Designing a minibinder against a DUF402 domain-containing protein

A binder for this site must solve a problem of mixed chemistry. Aromatic and aliphatic side chains lie among charged groups and exposed stretches of backbone. Covering the oily surface is generally favorable, but each polar group that loses its water needs a new partner. Our target is a DUF402 domain-containing protein from Eubacteriales, possibly a single domain of it, and our binder has 63 residues. All structures and binding effects here are predicted from modelled interfaces, and none is measured.

Target sequence: MISMSSNGNIKLWTAQSKIVVDTIESKGIYHVKREFILNKYREISKLFLEPYDWFVGRASKIITPPPGAEYAIWMYANPGMISNYGPGDYIIEAEVPRDNVLMLDEGKWLRILNLSYIPLDSKDEERFKNSIREYGLTHDSQAYTSNFYPALKREITRSWDRLFDDSIKLSEFRMGALWELKREWIKEISEPK

Starting binder: MSEKQKRGEEALAKAFGEGSDAYKEALRILRKNIDEFKEVNEDDSDDDLKHALRYILVKNAPF

Predicted starting complex, target first:
């Protein structure tokens, strides 16, 4: 469910560190930089930067990132869905202009993060699972990360364009990708309960 | 501590180095999401373990 204002702005929530909140308050705007990701997550970042690089390459053709924005800011349409916060984080509530956010199916994005196939429907999902089993594998990501399954890897990677096809639904949960978060969009900053 | 959690934490230590900042953060994420990790790690095979750890870590990806 997506909540909208009378002007077509979209209500979104995100968990962010104190340094992000301080940046927004002092500079009026926040952009994600690769070095922020690397400094905070070091070796863990290797797990998600390839999906992030893929997303940036595709999404930049839909909404042009402003100078200084290297990765997306991920926001959620339902604050109850936020689970990615740590100690000392804040919850930011914003109303974002529709033209400044790319609304996405969270289930599809999670498939990409896990180097996995996005099915057209339940029959296609069963078909692809059977293909994985026929190759002796148990998970899609095994095919993606190996050099021995190039046809499966291509099929997985090509399926990711379905992230941008709203006629294909995988989950009920909506999220938004922004290139920037501006102070004038923020309605409330609170501590997680 | 369950055997699934023990194996998961040992795998994080091997992957990131025990005592490192990356290991400490990965450990925090795993412990916060331990019930879901156990659910995803059905057979606790090496392949299931790797899959479940990736799922938990990337689901909590920042930014």
């Amino acid at each position: 469910m997506i909540s909208m204002s009378s002007n077509g702005n979209i209500k979104l929530w995100t968990a962010q560190s104190k340094i992000v909140v301080d940046t927004i308050e002092s500079k009026g705007i926040y952009h994600v930089k690769r070095e922020f990701i690397l400094n905070k997550y070091r070796e863990i970042s290797k797990l998600f930067l390839e999906p992030y690089d893929w997303f940036v390459g595709r999404a930049s053709k839909i909404i042009t990132p402003p100078p200084g924005a290297e990765y997306a800011i991920w926001m959620y349409a339902n604050p109850g869905m936020i689970s990615n916060y740590g100690p000392g984080d804040y919850i930011i509530e914003a109303e974002v202009p529709r033209d400044n956010v790319l609304m996405l199916d969270e289930g599809k994005w999670l498939r990409i993060l896990n180097l996995s196939y996005i099915p057209l429907d339940s029959k296609d999902e069963e078909r692809f699972k059977n293909s994985i089993r026929e190759y002796g594998l148990t998970h899609d990501s095994q095919a993606y990360t190996s050099n021995f399954y190039p046809a499966l890897k291509r099929e997985i990677t090509r399926s990711w364009d379905r992230l941008f096809d709203d006629s294909i639904k995988l989950s009920e949960f909506r999220m938004g990708a922004l290139w920037e978060l501006k102070r004038e969009w923020i309605k409330e900053i609170s501590e997680p309960k | 501590m369950s055997e699934k959690q023990k194996r998961g934490e040992e795998a994080l230590a091997k992957a990131f180095g025990e005592g490192s900042d990356a290991y400490k953060e990965a450990l925090r994420i795993l412990r916060k999401n331990i019930d879901e990790f156990k659910e995803v790690n059905e057979d606790d095979s090496d392949d299931d373990l790797k899959h479940a750890l990736r799922y938990i870590l990337v689901k909590n990806a920042p930014f």

The binder has three helices and a short tail. Its first two helices lie against target I44, its third runs past target L47, L113 and H139, and its tail reaches an aromatic patch around target Y41 and F48. Each trial alters the best design so far, called the template, and every change is to a binder residue.

Trial 1 changes the tail. With A61->I, the predicted affinity of the binder for the target rises. Alanine touches only target F48, whereas isoleucine reaches both Y41 and F48, and binder F63 now meets F48 too. The larger, branched side chain probably fills space between the aromatic rings that a methyl group leaves empty. This design becomes the template.

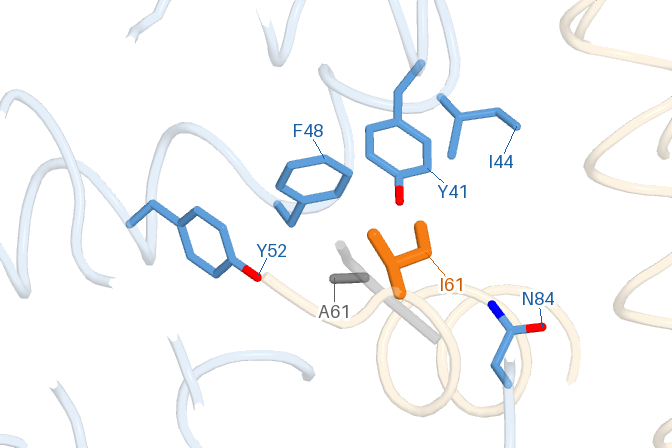
A61->I near target Y41, I44, F48, Y52 and N84, with the old side chain gray, the new one orange and target residues blue. The close-ups each come from a single predicted structure, whose polar contacts are dashed; some don't hold up in repeat predictions, and the text doesn't count them.

Trial 2 changes the second helix. It would seem that A22->M, E25->Q and R28->V leave predicted affinity much lower. In the template, binder A22 and E25 rest on target I44, while binder R28 lies against target P87 and hydrogen-bonds to the backbone of Y85. The variant has no reliable pose. Methionine may crowd I44, and valine cannot supply arginine's side-chain bond, but we cannot separate these effects. The template stands.

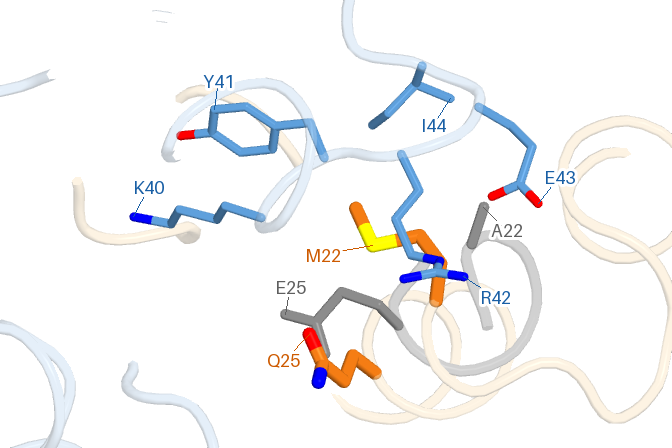
A22->M and E25->Q beside target K40, Y41, R42, E43 and I44.

Trial 3 moves to the third helix. Per the run, H51->Y appears to compromise predicted binding. Both the old and the new ring lie against target H139, so the contacts do not explain the loss. We keep histidine.

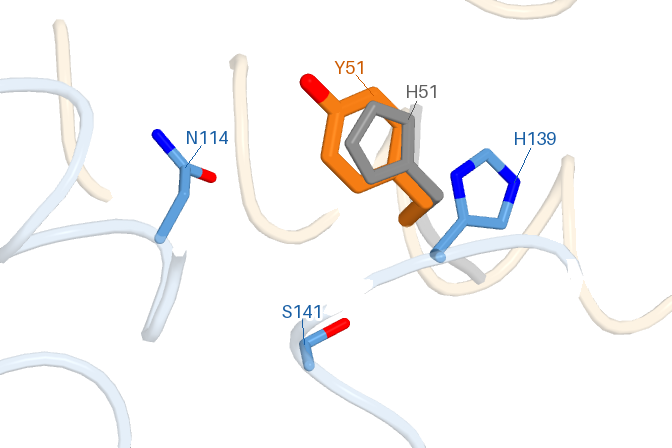
H51->Y near target N114, H139 and S141.

In the model for trial 4, F16->W, K59->W and N60->L appear to leave the binder far worse at binding the target. Binder F16, in the first helix, had covered target E43 and I44. In the third helix, K59 had met target L110, and N60 had grazed target S83 and N84. No convincing complex emerges, perhaps because the tryptophans need more room than is available. All three changes are dropped.

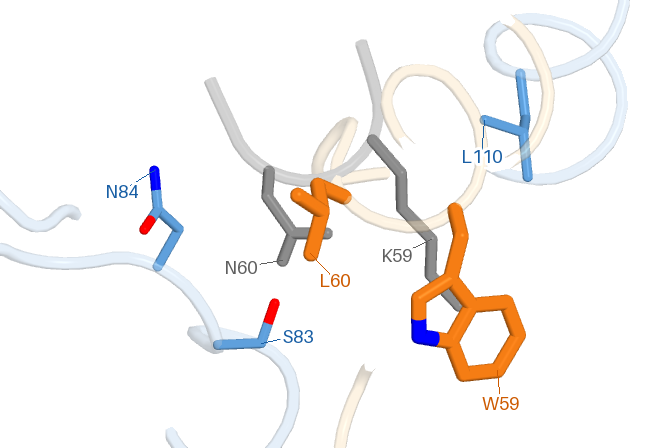
K59->W and N60->L near target S83, N84 and L110, with the variant laid onto the earlier design's pose.

Where I34->V, E36->L and P62->Q are made, in trial 5, the binder's computed affinity climbs sharply. Positions 34 and 36, in the second helix, have no lasting target contact before or after. In the tail, proline had simply rested on target N84. Glutamine lies against target A15 and Q16 and hydrogen-bonds to K40, D89 and the backbone of S17 and N84, while its own backbone bonds to target K40 and Y41.

The tail also gains backbone bonds from binder I61 to target N84 and from binder F63 to target Y30. Meanwhile, binder Y55 leaves target N114, and binder R54 loses its side-chain packing against target L47. Glutamine's amide both donates and accepts hydrogen bonds, which makes it a plausible source of the gain, although it is not tested alone. All three changes enter the template.

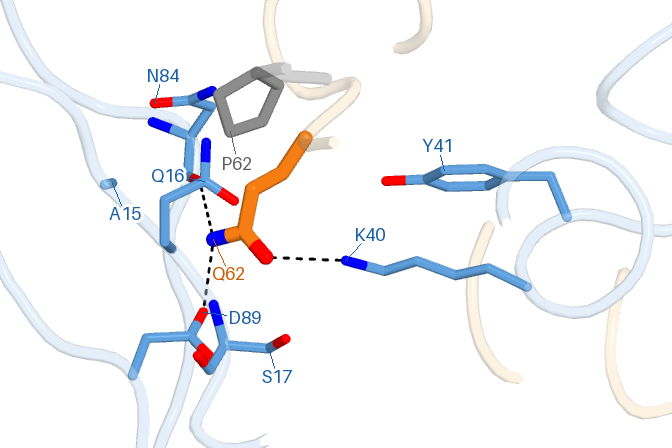
P62->Q among target A15, Q16, S17, K40, Y41, N84 and D89.

Trial 6 changes the loop before the third helix. With E42->K and D43->S, predicted affinity rises. Neither position holds a steady contact with the target in either design. Elsewhere, binder L57 gains contact with target L47, and binder K59 loses target L110. Removing two negative charges and adding a positive one may alter the electrostatics or the loop's shape, but the contacts offer no clear explanation. Both changes are carried forward.

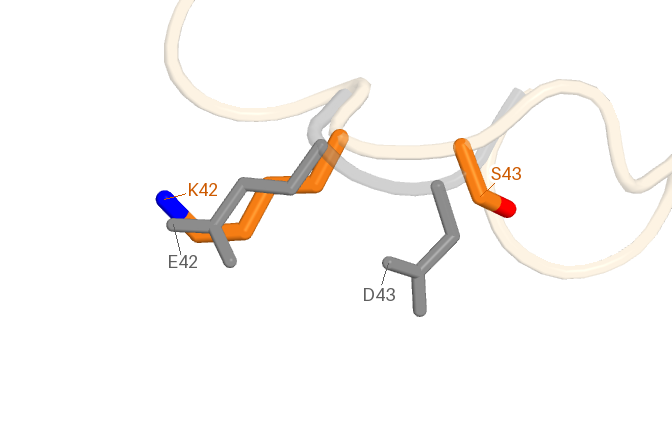
E42->K and D43->S, with no target residue close enough to be drawn.

In trial 7, it would seem that R54->N and N60->H, both in the third helix, leave predicted affinity far lower. Binder R54 had lain against target L115 and hydrogen-bonded to the backbone of L47 and L113, while binder N60 only brushed target Y41, S83 and N84. The variant cannot be placed with confidence. Asparagine is probably too short to span arginine's partners, though the histidine may also contribute. The template is retained.

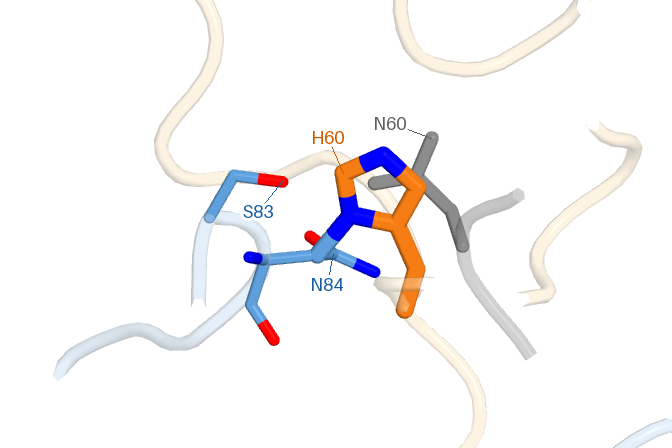
N60->H beside target S83 and N84.

Per the run, the trial 8 changes R28->H, R54->N and L57->Y appear to compromise predicted binding severely. Binder R28 had only skimmed target Y85, G86 and P87, R54 had made its backbone bonds, and L57 had rested on target L47. Again the pose is unresolved. Sharing R54->N with trial 7 casts suspicion on that change without isolating it. Nothing is kept.

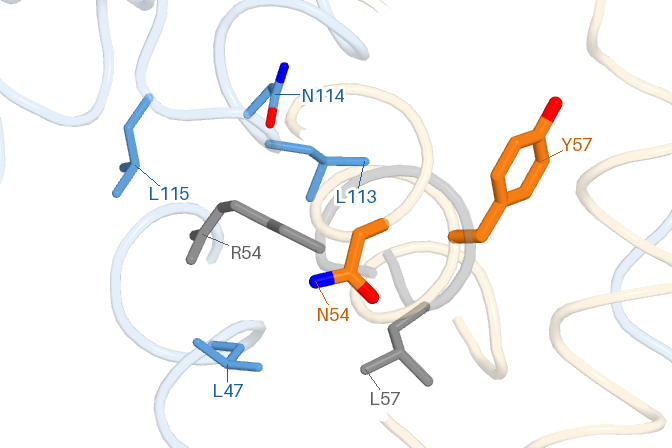
R54->N and L57->Y near target L47, L113, N114 and L115.

In the model for trial 9, H51->Y and I61->L appear to leave the binder about as good at binding the target as before. Tyrosine stays against target H139. Leucine keeps isoleucine's contacts with target Y41, F48 and N84, and adds Y52. Binder F63 gains target Y41, while binder Q62 loses its backbone bond to target K40. Leucine may offset the cost of tyrosine seen in trial 3, but that was on a different template. We keep H51 and I61.

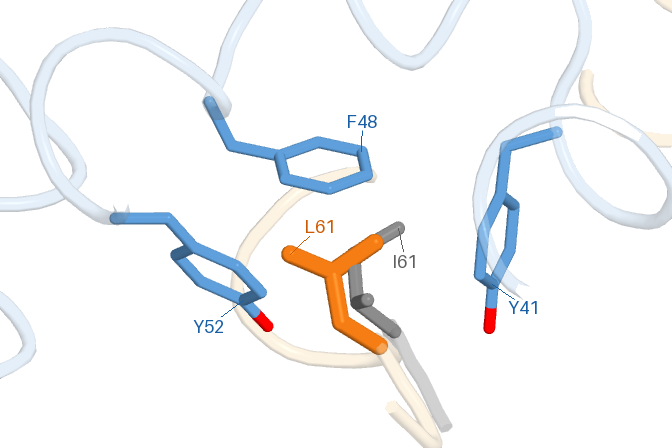
I61->L among target Y41, F48 and Y52.

Trial 10 revisits the tail. Where I61->A is made, the binder's predicted affinity falls steeply. Alanine still touches target Y41 and F48, but the backbone bond to N84 disappears. So do the bonds from binder Q62 to target S17 and from binder K32 to target S83. New contacts, including a salt bridge between binder K59 and target E106, do not make up the difference. In agreement with trial 1, hydrophobic bulk here seems to help seat the tail, and I61 stays.

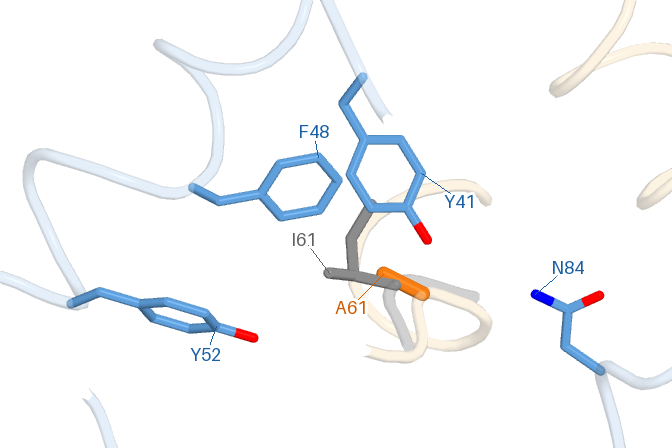
I61->A near target Y41, F48, Y52 and N84.

With A26->E and I61->N, in trial 11, computed affinity drops greatly. Binder A26, in the second helix, had lightly touched target I44, and I61 had sat against the aromatic patch. There is no dependable new pose to inspect. Both changes put polar groups beside oily surfaces, where shedding water is likely to be costly. Neither is adopted.

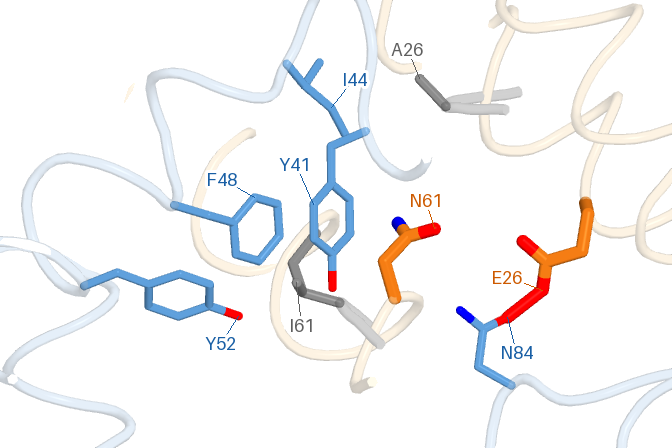
A26->E and I61->N near target Y41, I44, F48, Y52 and N84.

In trial 12, it would seem that D48->Q, in the third helix, leaves predicted affinity much lower. Aspartate hydrogen-bonds to target H139, whereas glutamine merely grazes T138 and Q142. Binder Y55 also loses target L110, though binder F16 gains target L47. The short carboxylate probably suits the histidine in a way that a longer, neutral amide cannot. The template keeps D48.

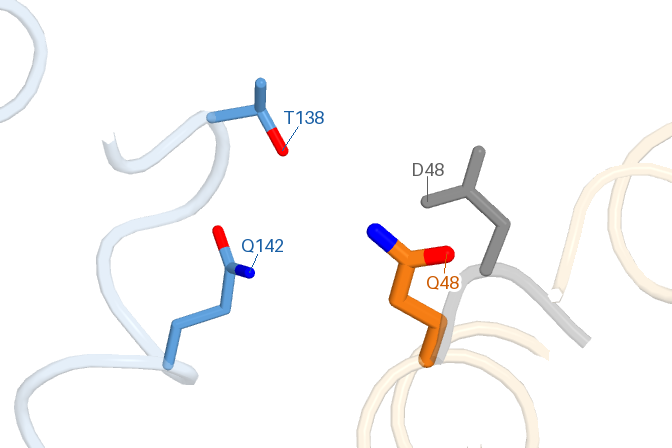
D48->Q near target T138 and Q142, with the old binder laid onto the new pose.

Per the run, A26->N, R28->Q and I61->T in trial 13 appear to weaken predicted binding greatly. Binder A26 and R28 had made only glancing contacts, at target I44 and the Y85 to P87 loop, while I61 had engaged target Y41, F48 and N84. No trustworthy complex results. Threonine is branched like isoleucine but smaller and polar, so it may suit the rings poorly, although the blame cannot be assigned. The template is unchanged.

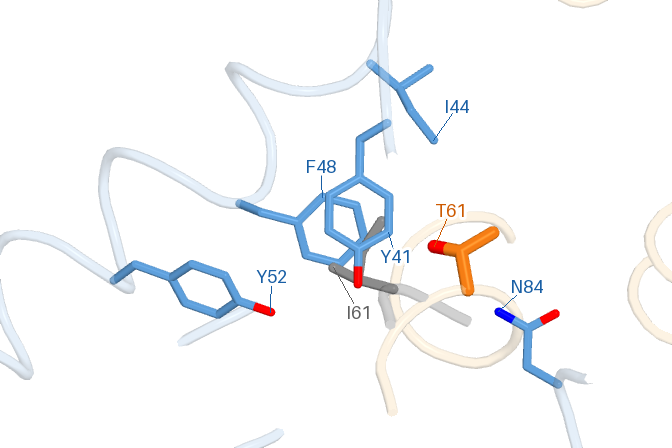
I61->T near target Y41, I44, F48, Y52 and N84.

In the model for trial 14, R54->D appears to leave the binder far worse at binding the target. Arginine had reached target L115 and the backbone of L47 and L113, and without it the pose is uncertain. Backbone carbonyls need hydrogen-bond donors, which a short carboxylate cannot provide. This single change supports the inference that arginine's reach and donors matter, as trials 7 and 8 suggested. R54 stays.

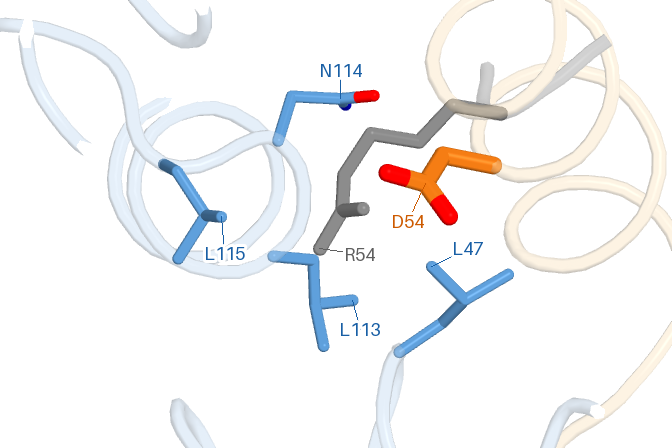
R54->D near target L47, L113, N114 and L115.

Where R28->H, V58->W and N60->H are made, in trial 15, the binder's expected affinity falls a long way. Binder V58, in the third helix, had fitted against target L113, while R28 and N60 only brushed the target. The model settles on no clear arrangement. Tryptophan may overfill the valine's space, but both histidine changes also occur in other unfavorable combinations. We discard all three.

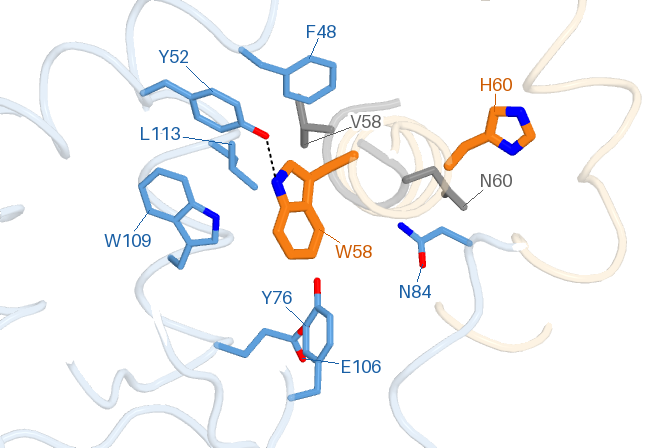
V58->W and N60->H near target F48, Y52, Y76, N84, E106, W109 and L113.

With F16->N, Y55->W and L57->D, in trial 16, predicted affinity is greatly reduced. Binder F16 had covered target E43 and I44, Y55 had met target L110, and L57 had met target L47. The variant lacks a credible pose. Two hydrophobic side chains become polar and a third grows, so lost packing and crowding are both possible. The template stands.

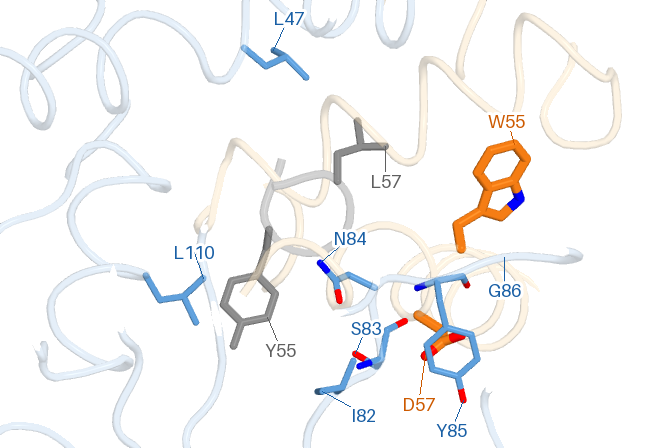
Y55->W and L57->D near target L47, I82, S83, N84, Y85, G86 and L110, with the variant laid onto the earlier design's pose.

The best design is the one from trial 6, carrying I34->V, E36->L, E42->K, D43->S, A61->I and P62->Q. It is predicted to bind far better than the starting binder, and its modelled interface is confident.

Final binder: MSEKQKRGEEALAKAFGEGSDAYKEALRILRKNVDLFKEVNKSDSDDDLKHALRYILVKNIQF

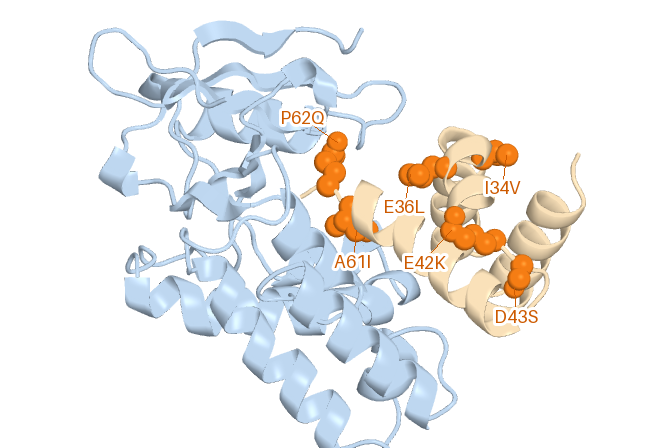
The final complex, with the target pale blue, the binder pale orange and side chains that differ from the start shown as orange spheres.

For this target, the predictions favor a tail that combines oily packing with hydrogen bonds. Binder position 61 needs a sizeable aliphatic side chain against target Y41 and F48, such as isoleucine or possibly leucine. Glutamine at 62 appears to suit the polar pocket around target S17, K40 and D89, while binder F63 covers target V32, F36, I37 and Y52. Along the third helix, they favor arginine at 54 for the backbone of target L47 and L113, with aspartate at 48 and histidine at 51 facing target H139. Binder F16, Y55, L57 and V58 supply further hydrophobic packing, though none is tested alone.

The predictions argue most directly against alanine at 61, aspartate at 54 and glutamine at 48, and less strongly against tyrosine at 51. More tentatively, because those changes come in groups, they discourage tryptophan at 16, 55, 58 or 59 and polar replacements at 16, 26, 57 or 61, where the binder meets the target's oily surface.